The target is a DUF1311 domain-containing protein from Alphaproteobacteria, and the sequence here may be just one domain of it. The binding site is largely helical. It has a hydrophobic stretch made of L85, F86, M91, L94 and I95, along with polar residues such as Q20, E24, T98, S102 and E105. Loops add R5, W14, D18 and S90.

Target sequence: MLLPRVLAAGAPVWNCADPQVQQEIHRADKALNAQWKLASEEMKRRDERDGKPMDGRSGHMATPLAAQRAWLKLRDAHCQLDGYLFRAGSMEPLIVATCRTSLTEARTKQLQDLIEQQ

Starting design, a 66-residue minibinder: EKPTEEEMKELIKEAKDLPTFRRAAKFFYQFQKEYYDEASEEEKKEFKKQFKKLKKIIKKLLKKEQ

Predicted complex (target, then binder):
């Protein structure tokens, strides 16, 4: 596979503007959104099947949407921490990007595992 | 001074439980395979400097159980 080049300032491969780096982020985000839709639909089906109140009121303080929003904030903060290991260097943006991709892929697997248990 | 292909492959393998840094190491491996020999001397110097830093951080993180 040919790696697209960014030749500005002599830092092409660790520049987060590299198209391959951005493509990996995009793929991970798309996969998460698709999995989130599947997980949400499955949770709706379980609520309807089980005969509980249709609004899912049990545990309203920990709704799946609230959990997903909290996870997004945690992801971004954690990736800033990982990037700080390379602060003052040309690699910080790359590390932030690879962290975002990796944590997003892990969350997609968590959501997949969640609905596969039942 | 220049990291060998074998050294880079080994680092990627060692970082299997550090996905953020494993991905970064894979990008370094691609750069060496496809661009390094034709890169400017400034780019080669930056590559070697940043690879050493990435390697140190991976090794430090793998030693957390001290």
């Amino acid at each position: 596979m040919l790696l697209p080049r960014v030749l500005a300032a002599g830092a092409p491969v660790w520049n987060c503007a590299d198209p391959q780096v951005q493509q990996e982020i995009h793929r991970a985000d798309k996969a998460l959104n698709a999995q989130w839709k599947l997980a949400s639909e499955e949770m709706k089906r379980r609520d309807e099947r089980d005969g509980k109140p249709m609004d899912g009121r049990s545990g309203h303080m920990a709704t799946p949407l609230a959990a997903q929003r909290a996870w997004l904030k945690l992801r971004d903060a954690h990736c800033q921490l990982d990037g700080y290991l390379f602060r003052a260097g040309s690699m910080e943006p790359l590390i932030v990007a690879t962290c975002r991709t990796s944590l997003t892929e892990a969350r997609t697997k968590q959501l997949q595992d969640l609905i596969e248990q039942q | 001074e220049k990291p060998t292909e074998e050294e880079m492959k080994e680092l990627i393998k060692e970082a299997k439980d550090l996905p953020t840094f494993r991905r970064a190491a894979k990008f370094f491996y691609q750069f060496q395979k496809e661009y390094y020999d034709e890169a400017s001397e400034e780019e080669k110097k930056e590559f070697k400097k940043q690879f050493k830093k990435l390697k140190k951080i991976i090794k430090k993180l793998l030693k957390k159980e001290q």

The binder meets the target with its second helix, including T20, F21, R23 and F27, and its third, including F47, Q50, L54 and I57. All structures and binding outcomes here are computed, not measured. Each round mutates the reference, meaning the best design so far, and is compared with it. Mutations are always in the binder.

Round 1 makes E43S and F47H, and the binder is predicted to bind far less strongly. Both sit on helix 3, where E43 has no steady contact with the target and F47 rests against the target's W14. The variant has no reliable pose, so its new contacts are unknown. A smaller, more polar histidine may be a poor partner for tryptophan, though this pair cannot separate the two changes.

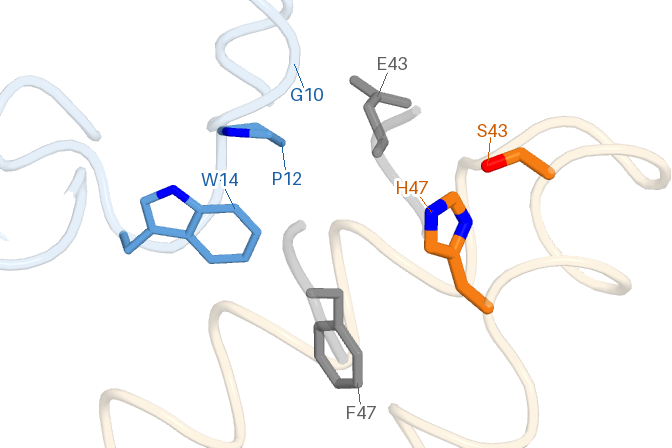
F47H and E43S with the target's G10, P12 and W14, overlaid on the earlier pose, with old side chains in gray, new ones in orange and target residues in blue. Each close-up shows one of several predicted models, with close polar atoms joined by dashes; some don't hold up in repeat predictions, and the text doesn't count them.

Round 2 brings E34R, and the predicted consequence is a large loss of binding. E34, on helix 2, only grazes the target's M1, L2 and R5, yet with arginine there the binder cannot be placed with confidence. Repulsion from the target's R5 is conceivable, but such faint contacts do little to explain the result.

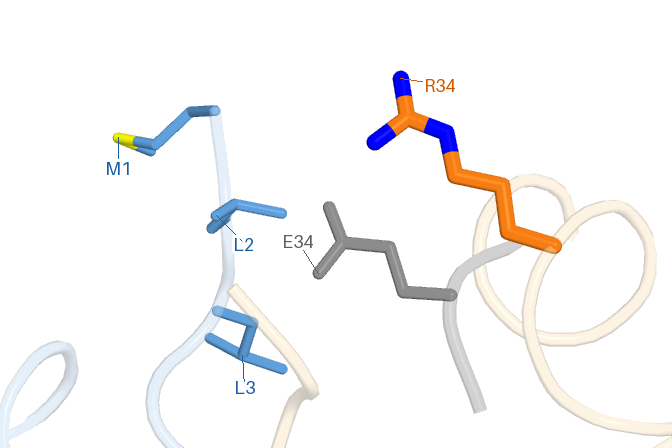
E34R with the target's M1, L2 and L3, overlaid on the earlier pose.

In round 3's Q30T variant, the binder's modelled hold on the target is much weaker. Q30 reaches from helix 2 to hydrogen bond with the target's Q20, and no dependable pose remains after the swap. Threonine is polar too, but it is probably too short to span that gap, and its branched side chain suits a helix less well.

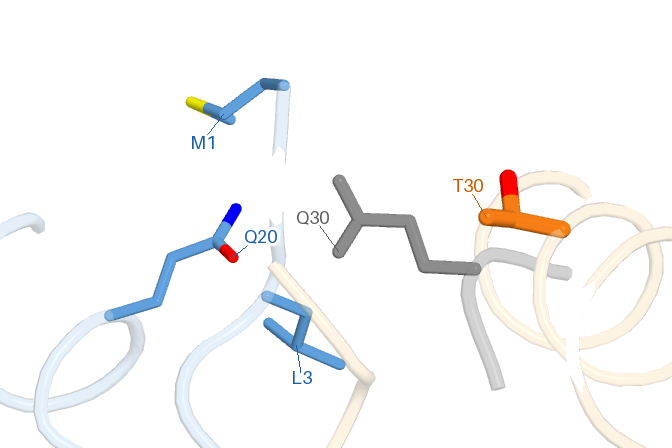
Q30T with the target's M1, L3 and Q20, overlaid on the earlier pose.

Round 4 evaluates T20M with E34R, giving a far looser predicted binder than the reference. The binder's T20, on helix 2, lies against the target's T98 and C99 and makes a backbone hydrogen bond to T98. The variant's placement is uncertain. Methionine might crowd this spot, but E34R causes a large loss by itself, so we learn little about position 20.

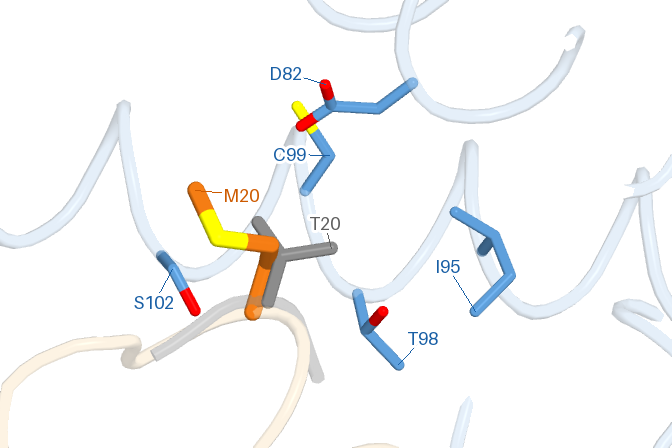
T20M with the target's D82, I95, T98, C99 and S102.

As a variant of the reference, round 5's F21L with Q30R is expected to be a much weaker binder. F21 spreads its ring over the target's D82, L85, F86 and I95, while Q30 supplies the hydrogen bond to the target's Q20. No convincing complex emerges. Leucine may cover too little of the patch, or arginine's bulky tip may fit poorly at position 30.

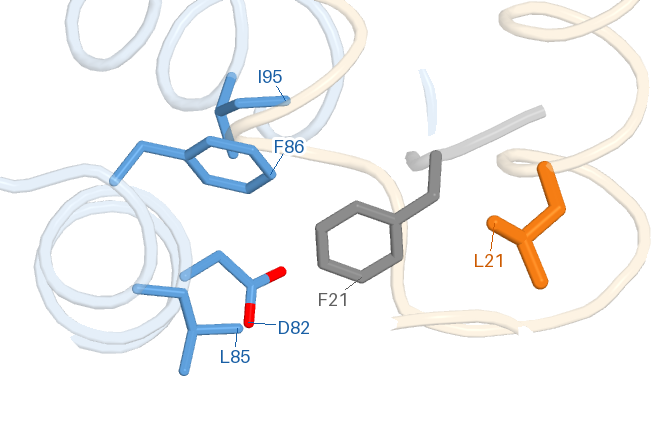
F21L with the target's D82, L85, F86 and I95, overlaid on the earlier pose.

If the binder takes Y35L and E43N, as in round 6, it is predicted to bind far less strongly. Y35, on helix 2, leans on the target's R5, and E43 has no lasting partner. Both the aromatic ring and a negative charge are removed, but with no trustworthy pose, it is unclear which change matters.

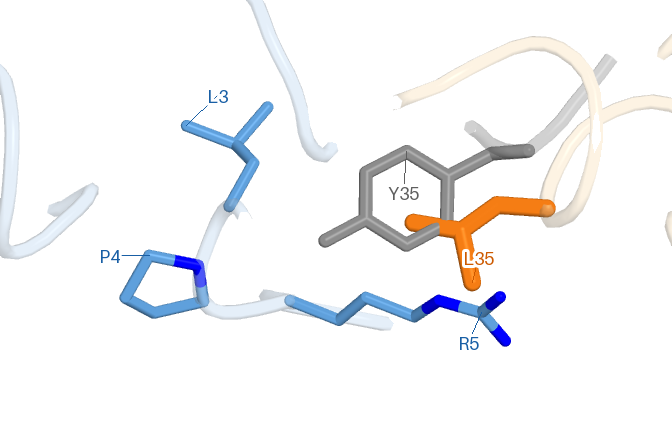
Y35L with the target's L3, P4 and R5, overlaid on the earlier pose.

For F47L in round 7, the computed result is a large loss of binding. The phenylalanine's contact with the target's W14 gives way to an uncertain pose. This time the mutation stands alone, and leucine keeps the position hydrophobic. Together with the histidine variant, that suggests the size and flat face of phenylalanine matter here.

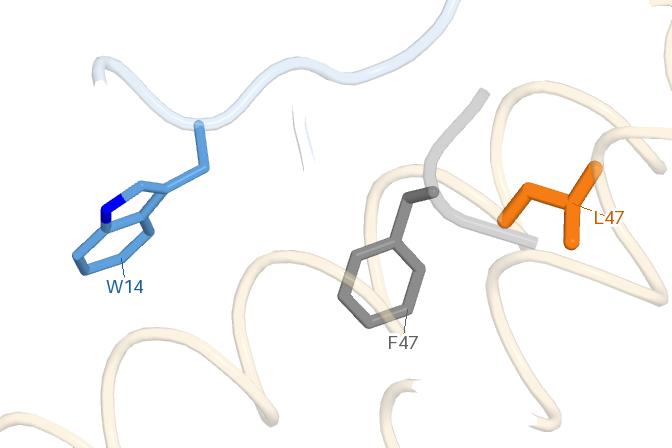
F47L with the target's W14.

With R23Q and E34Q in round 8, the predicted hold is much weaker. R23, on helix 2, forms salt bridges with the target's E24 and E105, hydrogen bonds to S102 and lies along T98 and T101. The variant finds no reliable pose. Neutral glutamine cannot make salt bridges, which makes it the likelier cause, although the change at the lightly engaged E34 may contribute.

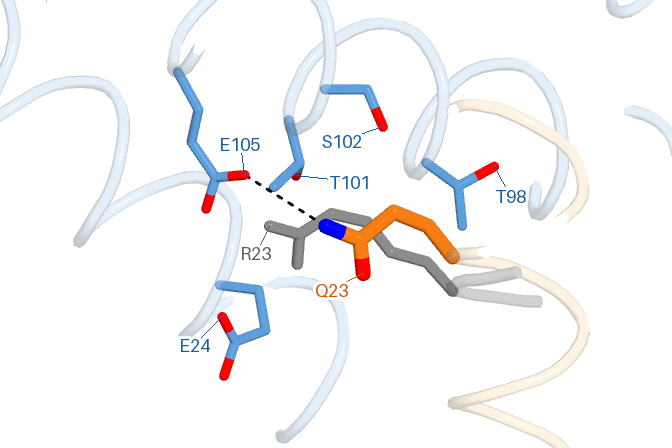
R23Q with the target's E24, T98, T101, S102 and E105.

Round 9 tests R23S with Q50W, and the resulting binder is modelled as far looser than the reference. Serine has neither arginine's charge nor its reach toward the target's glutamates. On helix 3, Q50 sits against the target's M91, where tryptophan would need much more room. Either change could account for the lack of a settled pose.

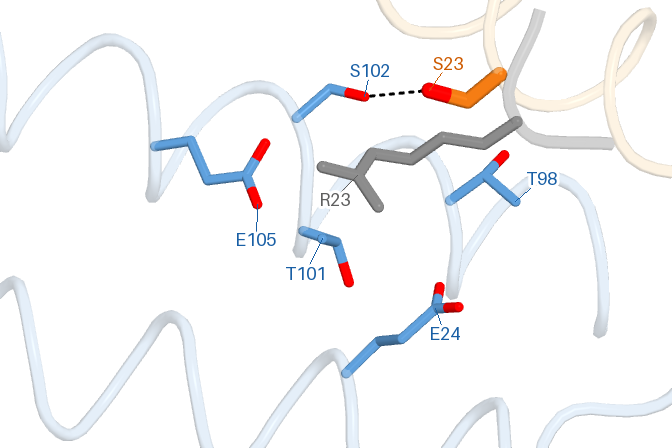
R23S with the target's E24, T98, T101, S102 and E105.

Round 10's variant, Q30K with E46D, is predicted to be a stronger binder. K30 keeps the hydrogen bond to the target's Q20, also packs against it, and adds a salt bridge with D18. On helix 3, the shorter D46 keeps the hydrogen bond to the target's S90 while trading contact with W14 for P12. The binder's L54 also picks up the target's F86.

Lysine's long, slender chain and charged tip seem well matched to the Q20 and D18 pair, but the gain belongs to the two mutations together. Both are carried into the new reference.

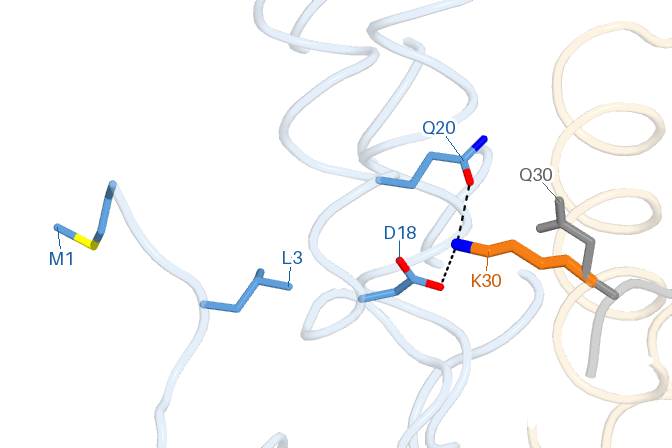
Q30K with the target's M1, L3, D18 and Q20.

Give this reference F21M, as round 11 does, and it is expected to bind less strongly. Methionine still touches the target's F86 and I95 but lets go of D82 and L85, and the binder's F27 loses contact with the target's E24. A narrow, flexible chain apparently covers this patch less fully than a ring does, which also fits the earlier leucine variant.

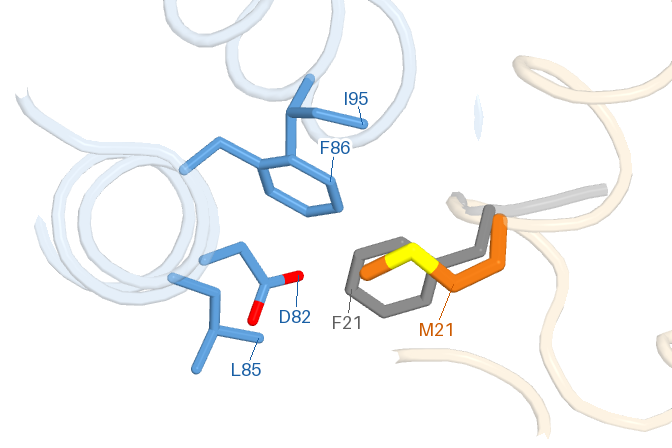
F21M with the target's D82, L85, F86 and I95.

Round 12 pairs A24V with K53Y, and the predicted effect on binding is a large loss. The binder's A24, on helix 2, just brushes the target's I95 and T98, while K53, on helix 3, lies against F86. Both replacements add bulk, and the variant cannot be positioned reliably. Crowding is plausible, but it cannot be pinned on either site.

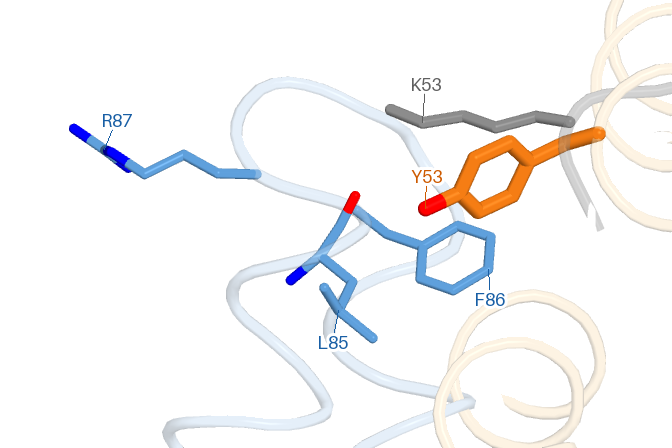
K53Y with the target's L85, F86 and R87, overlaid on the earlier pose.

In round 13's variant, F27L with L54Y, the computed hold is much weaker. F27, on helix 2, nestles among the target's Q20, V21, E24, L94 and T98. L54, on helix 3, meets F86 and M91. No clear binding arrangement survives. Shrinking the first residue may leave a gap, and enlarging the second may overfill a hydrophobic contact.

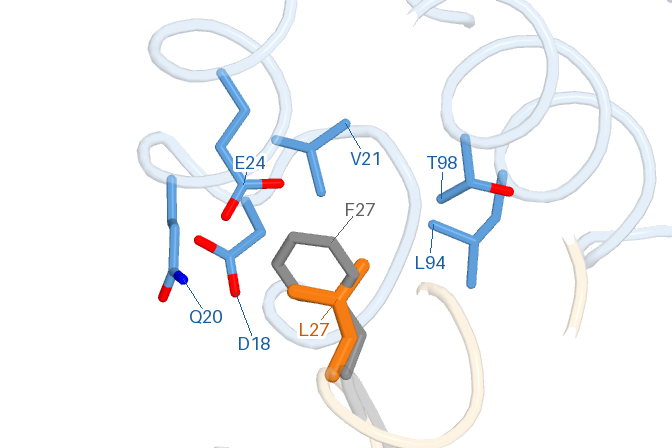
F27L with the target's D18, Q20, V21, E24, L94 and T98.

Round 14 looks at R23P, which makes a far looser predicted binder. Proline keeps only the contact with the target's T98, giving up both salt bridges, the hydrogen bond to S102 and the packing on T101. The binder's F27 loses the target's Q20, E24 and T98 and touches W14 instead, while its T20 gains a hydrogen bond to D82.

Proline can distort a helix, so charge may not be the whole story. Still, every variant lacking R23 fares much worse, which points to the arginine as an anchor.

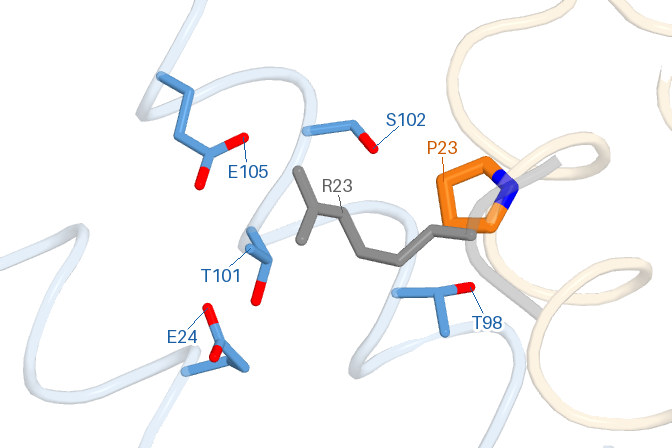
R23P with the target's E24, T98, T101, S102 and E105.

As a variant of the reference, round 15's F27R is modelled as a weaker binder. Arginine makes a salt bridge with the target's E24 and a hydrogen bond to T98, but the ring's broad packing, including on V21 and L94, is gone. The binder's T20 also loses its backbone hydrogen bond to the target's T98, and R23 comes off T101. The new polar contacts do not seem to repay the loss of a well-seated ring.

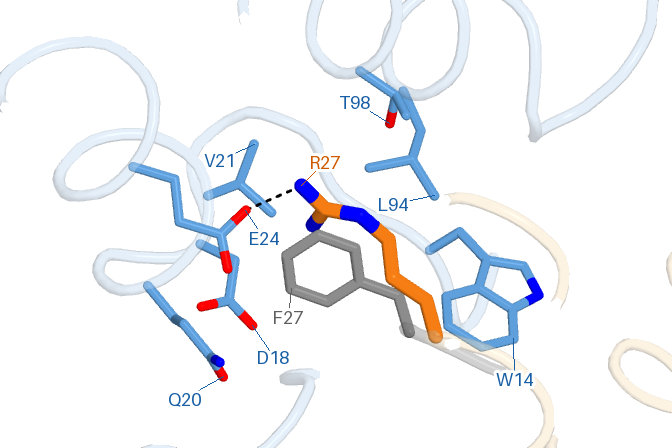
F27R with the target's W14, D18, Q20, V21, E24, L94 and T98.

If the binder is given F31D, the mutation in round 16, it is predicted to bind more strongly. F31, on helix 2, lies against the target's V13 and W14. Aspartate keeps W14 and adds a hydrogen bond to the backbone of N15, although it sits near the like-charged D18. The binder's A24, F27 and Y35 gain contacts with the target's L94, D18 and W14 respectively, while Q50 loses W14.

A short side chain that can accept a hydrogen bond appears to suit this loop, and may let neighboring residues settle closer. F31D joins the reference.

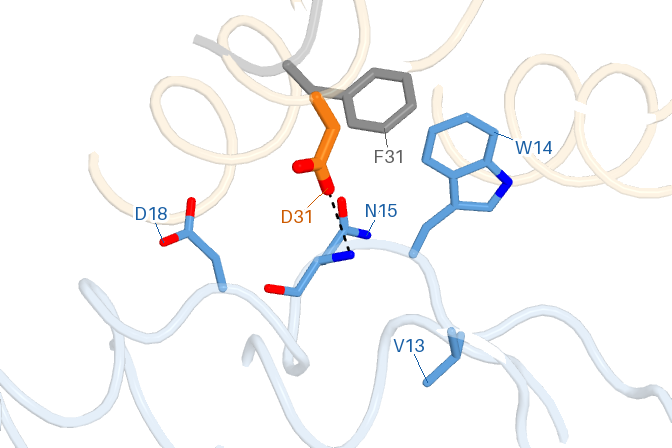
F31D with the target's V13, W14, N15 and D18.

Round 17 combines D31H and Q50R, for a large computed loss of binding. Histidine is bulkier than aspartate and may not reproduce its bond to the backbone of the target's N15. Arginine puts a long, charged side chain where Q50 meets the target's hydrophobic M91. The pose is too uncertain to tell these explanations apart.

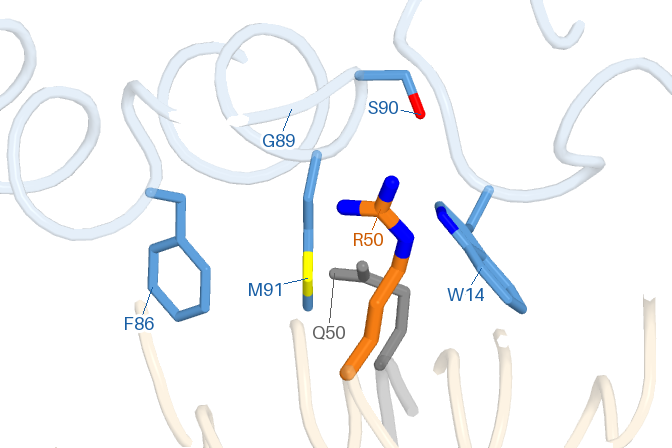
Q50R with the target's W14, F86, G89, S90 and M91.

With F28L and Y35N in round 18, the binder's predicted hold is stronger. Both positions are on helix 2. L28 keeps phenylalanine's contact with the target's M91 but drops N15, and N35 has no steady partner where tyrosine touched R5 and W14. The binder's D31 is also no longer close to the target's D18.

Easing that repulsion may help, though the contacts do not fully explain the gain and neither mutation is tested alone. The result does show that these two rings are dispensable in this version of the design. Both mutations are carried forward.

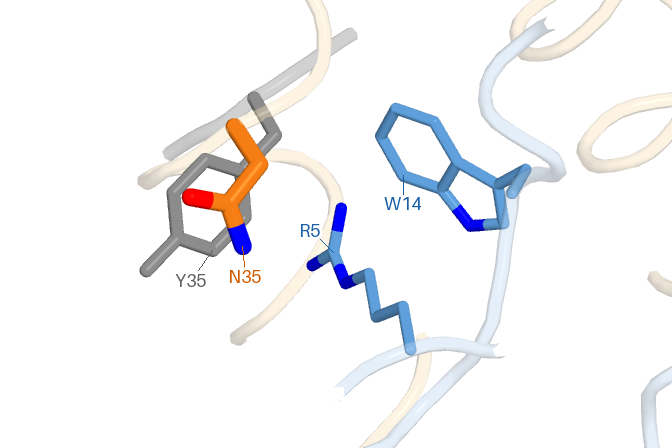
Y35N with the target's R5 and W14.

Round 19 evaluates D37K with I57V, and the result is a far looser predicted binder than the reference. Position 37, on helix 2, has no steady contact before or after. On helix 3, I57 touches the target's L85 and F86, but the shorter valine holds neither.

The whole pose shifts. The binder's K30 loses its salt bridge with the target's D18, F27 leaves E24 and T98, and the binder's D17 approaches the like-charged D82. New contacts from L28 to the target's L94 and from F47 to M91 do not appear to compensate. The shortened side chain is the more direct suspect, but the charge reversal cannot be cleared.

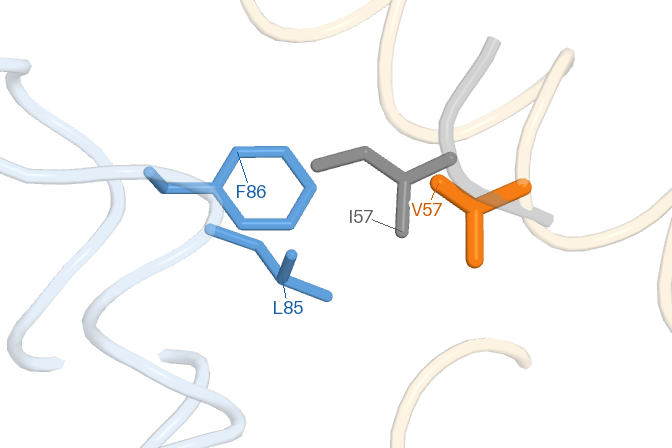
I57V with the target's L85 and F86.

The best design overall is the one from round 18, carrying F28L, Q30K, F31D, Y35N and E46D. It is predicted to bind far better than the starting design, with a confidently modelled interface.

Final design: EKPTEEEMKELIKEAKDLPTFRRAAKFLYKDQKENYDEASEEEKKDFKKQFKKLKKIIKKLLKKEQ

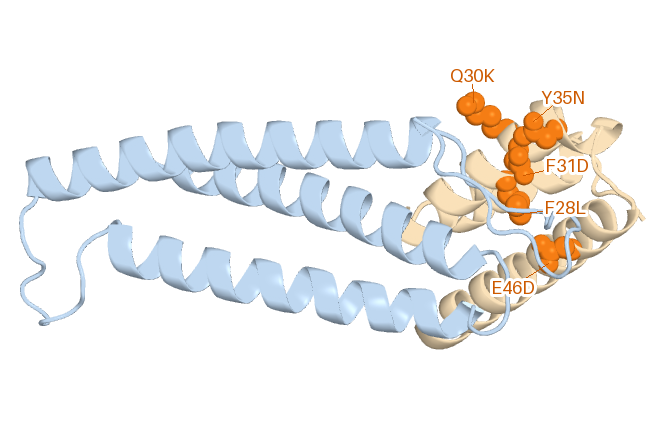
The whole final complex, with the target in pale blue, the binder in pale orange and the side chains that differ from the start as orange spheres.

So what does this target want from a binder? The predictions favor an interface built around helix 2, with arginine at binder position 23 to bridge the target's E24 and E105. They favor phenylalanine at 21, over the target's L85, F86 and I95, and again at 27, against V21, L94 and T98. T20 adds a backbone hydrogen bond to the target's T98.

Toward the target's loops, they favor lysine at 30 to reach D18 and Q20, and a small aspartate at 31. Leucine at 28 and asparagine at 35 are favored as a pair, and D46, which arrives alongside K30, hydrogen bonds to the target's S90. On helix 3, Q50, K53, L54 and I57 cover the target's L85, F86 and M91, though each is only tested in a double mutant. E43 ends up in a salt bridge with the target's R5. F47 looks worth keeping on the evidence of the early rounds, even without a steady contact in the final model.

The predictions argue against removing R23, replacing the rings at 21, 27 or 47, or putting threonine at 30 or arginine at 34. They also suggest caution with extra bulk along helix 3 and with shortening I57. A new salt bridge is not enough in itself: at position 27, the predictions prefer the ring that packs well.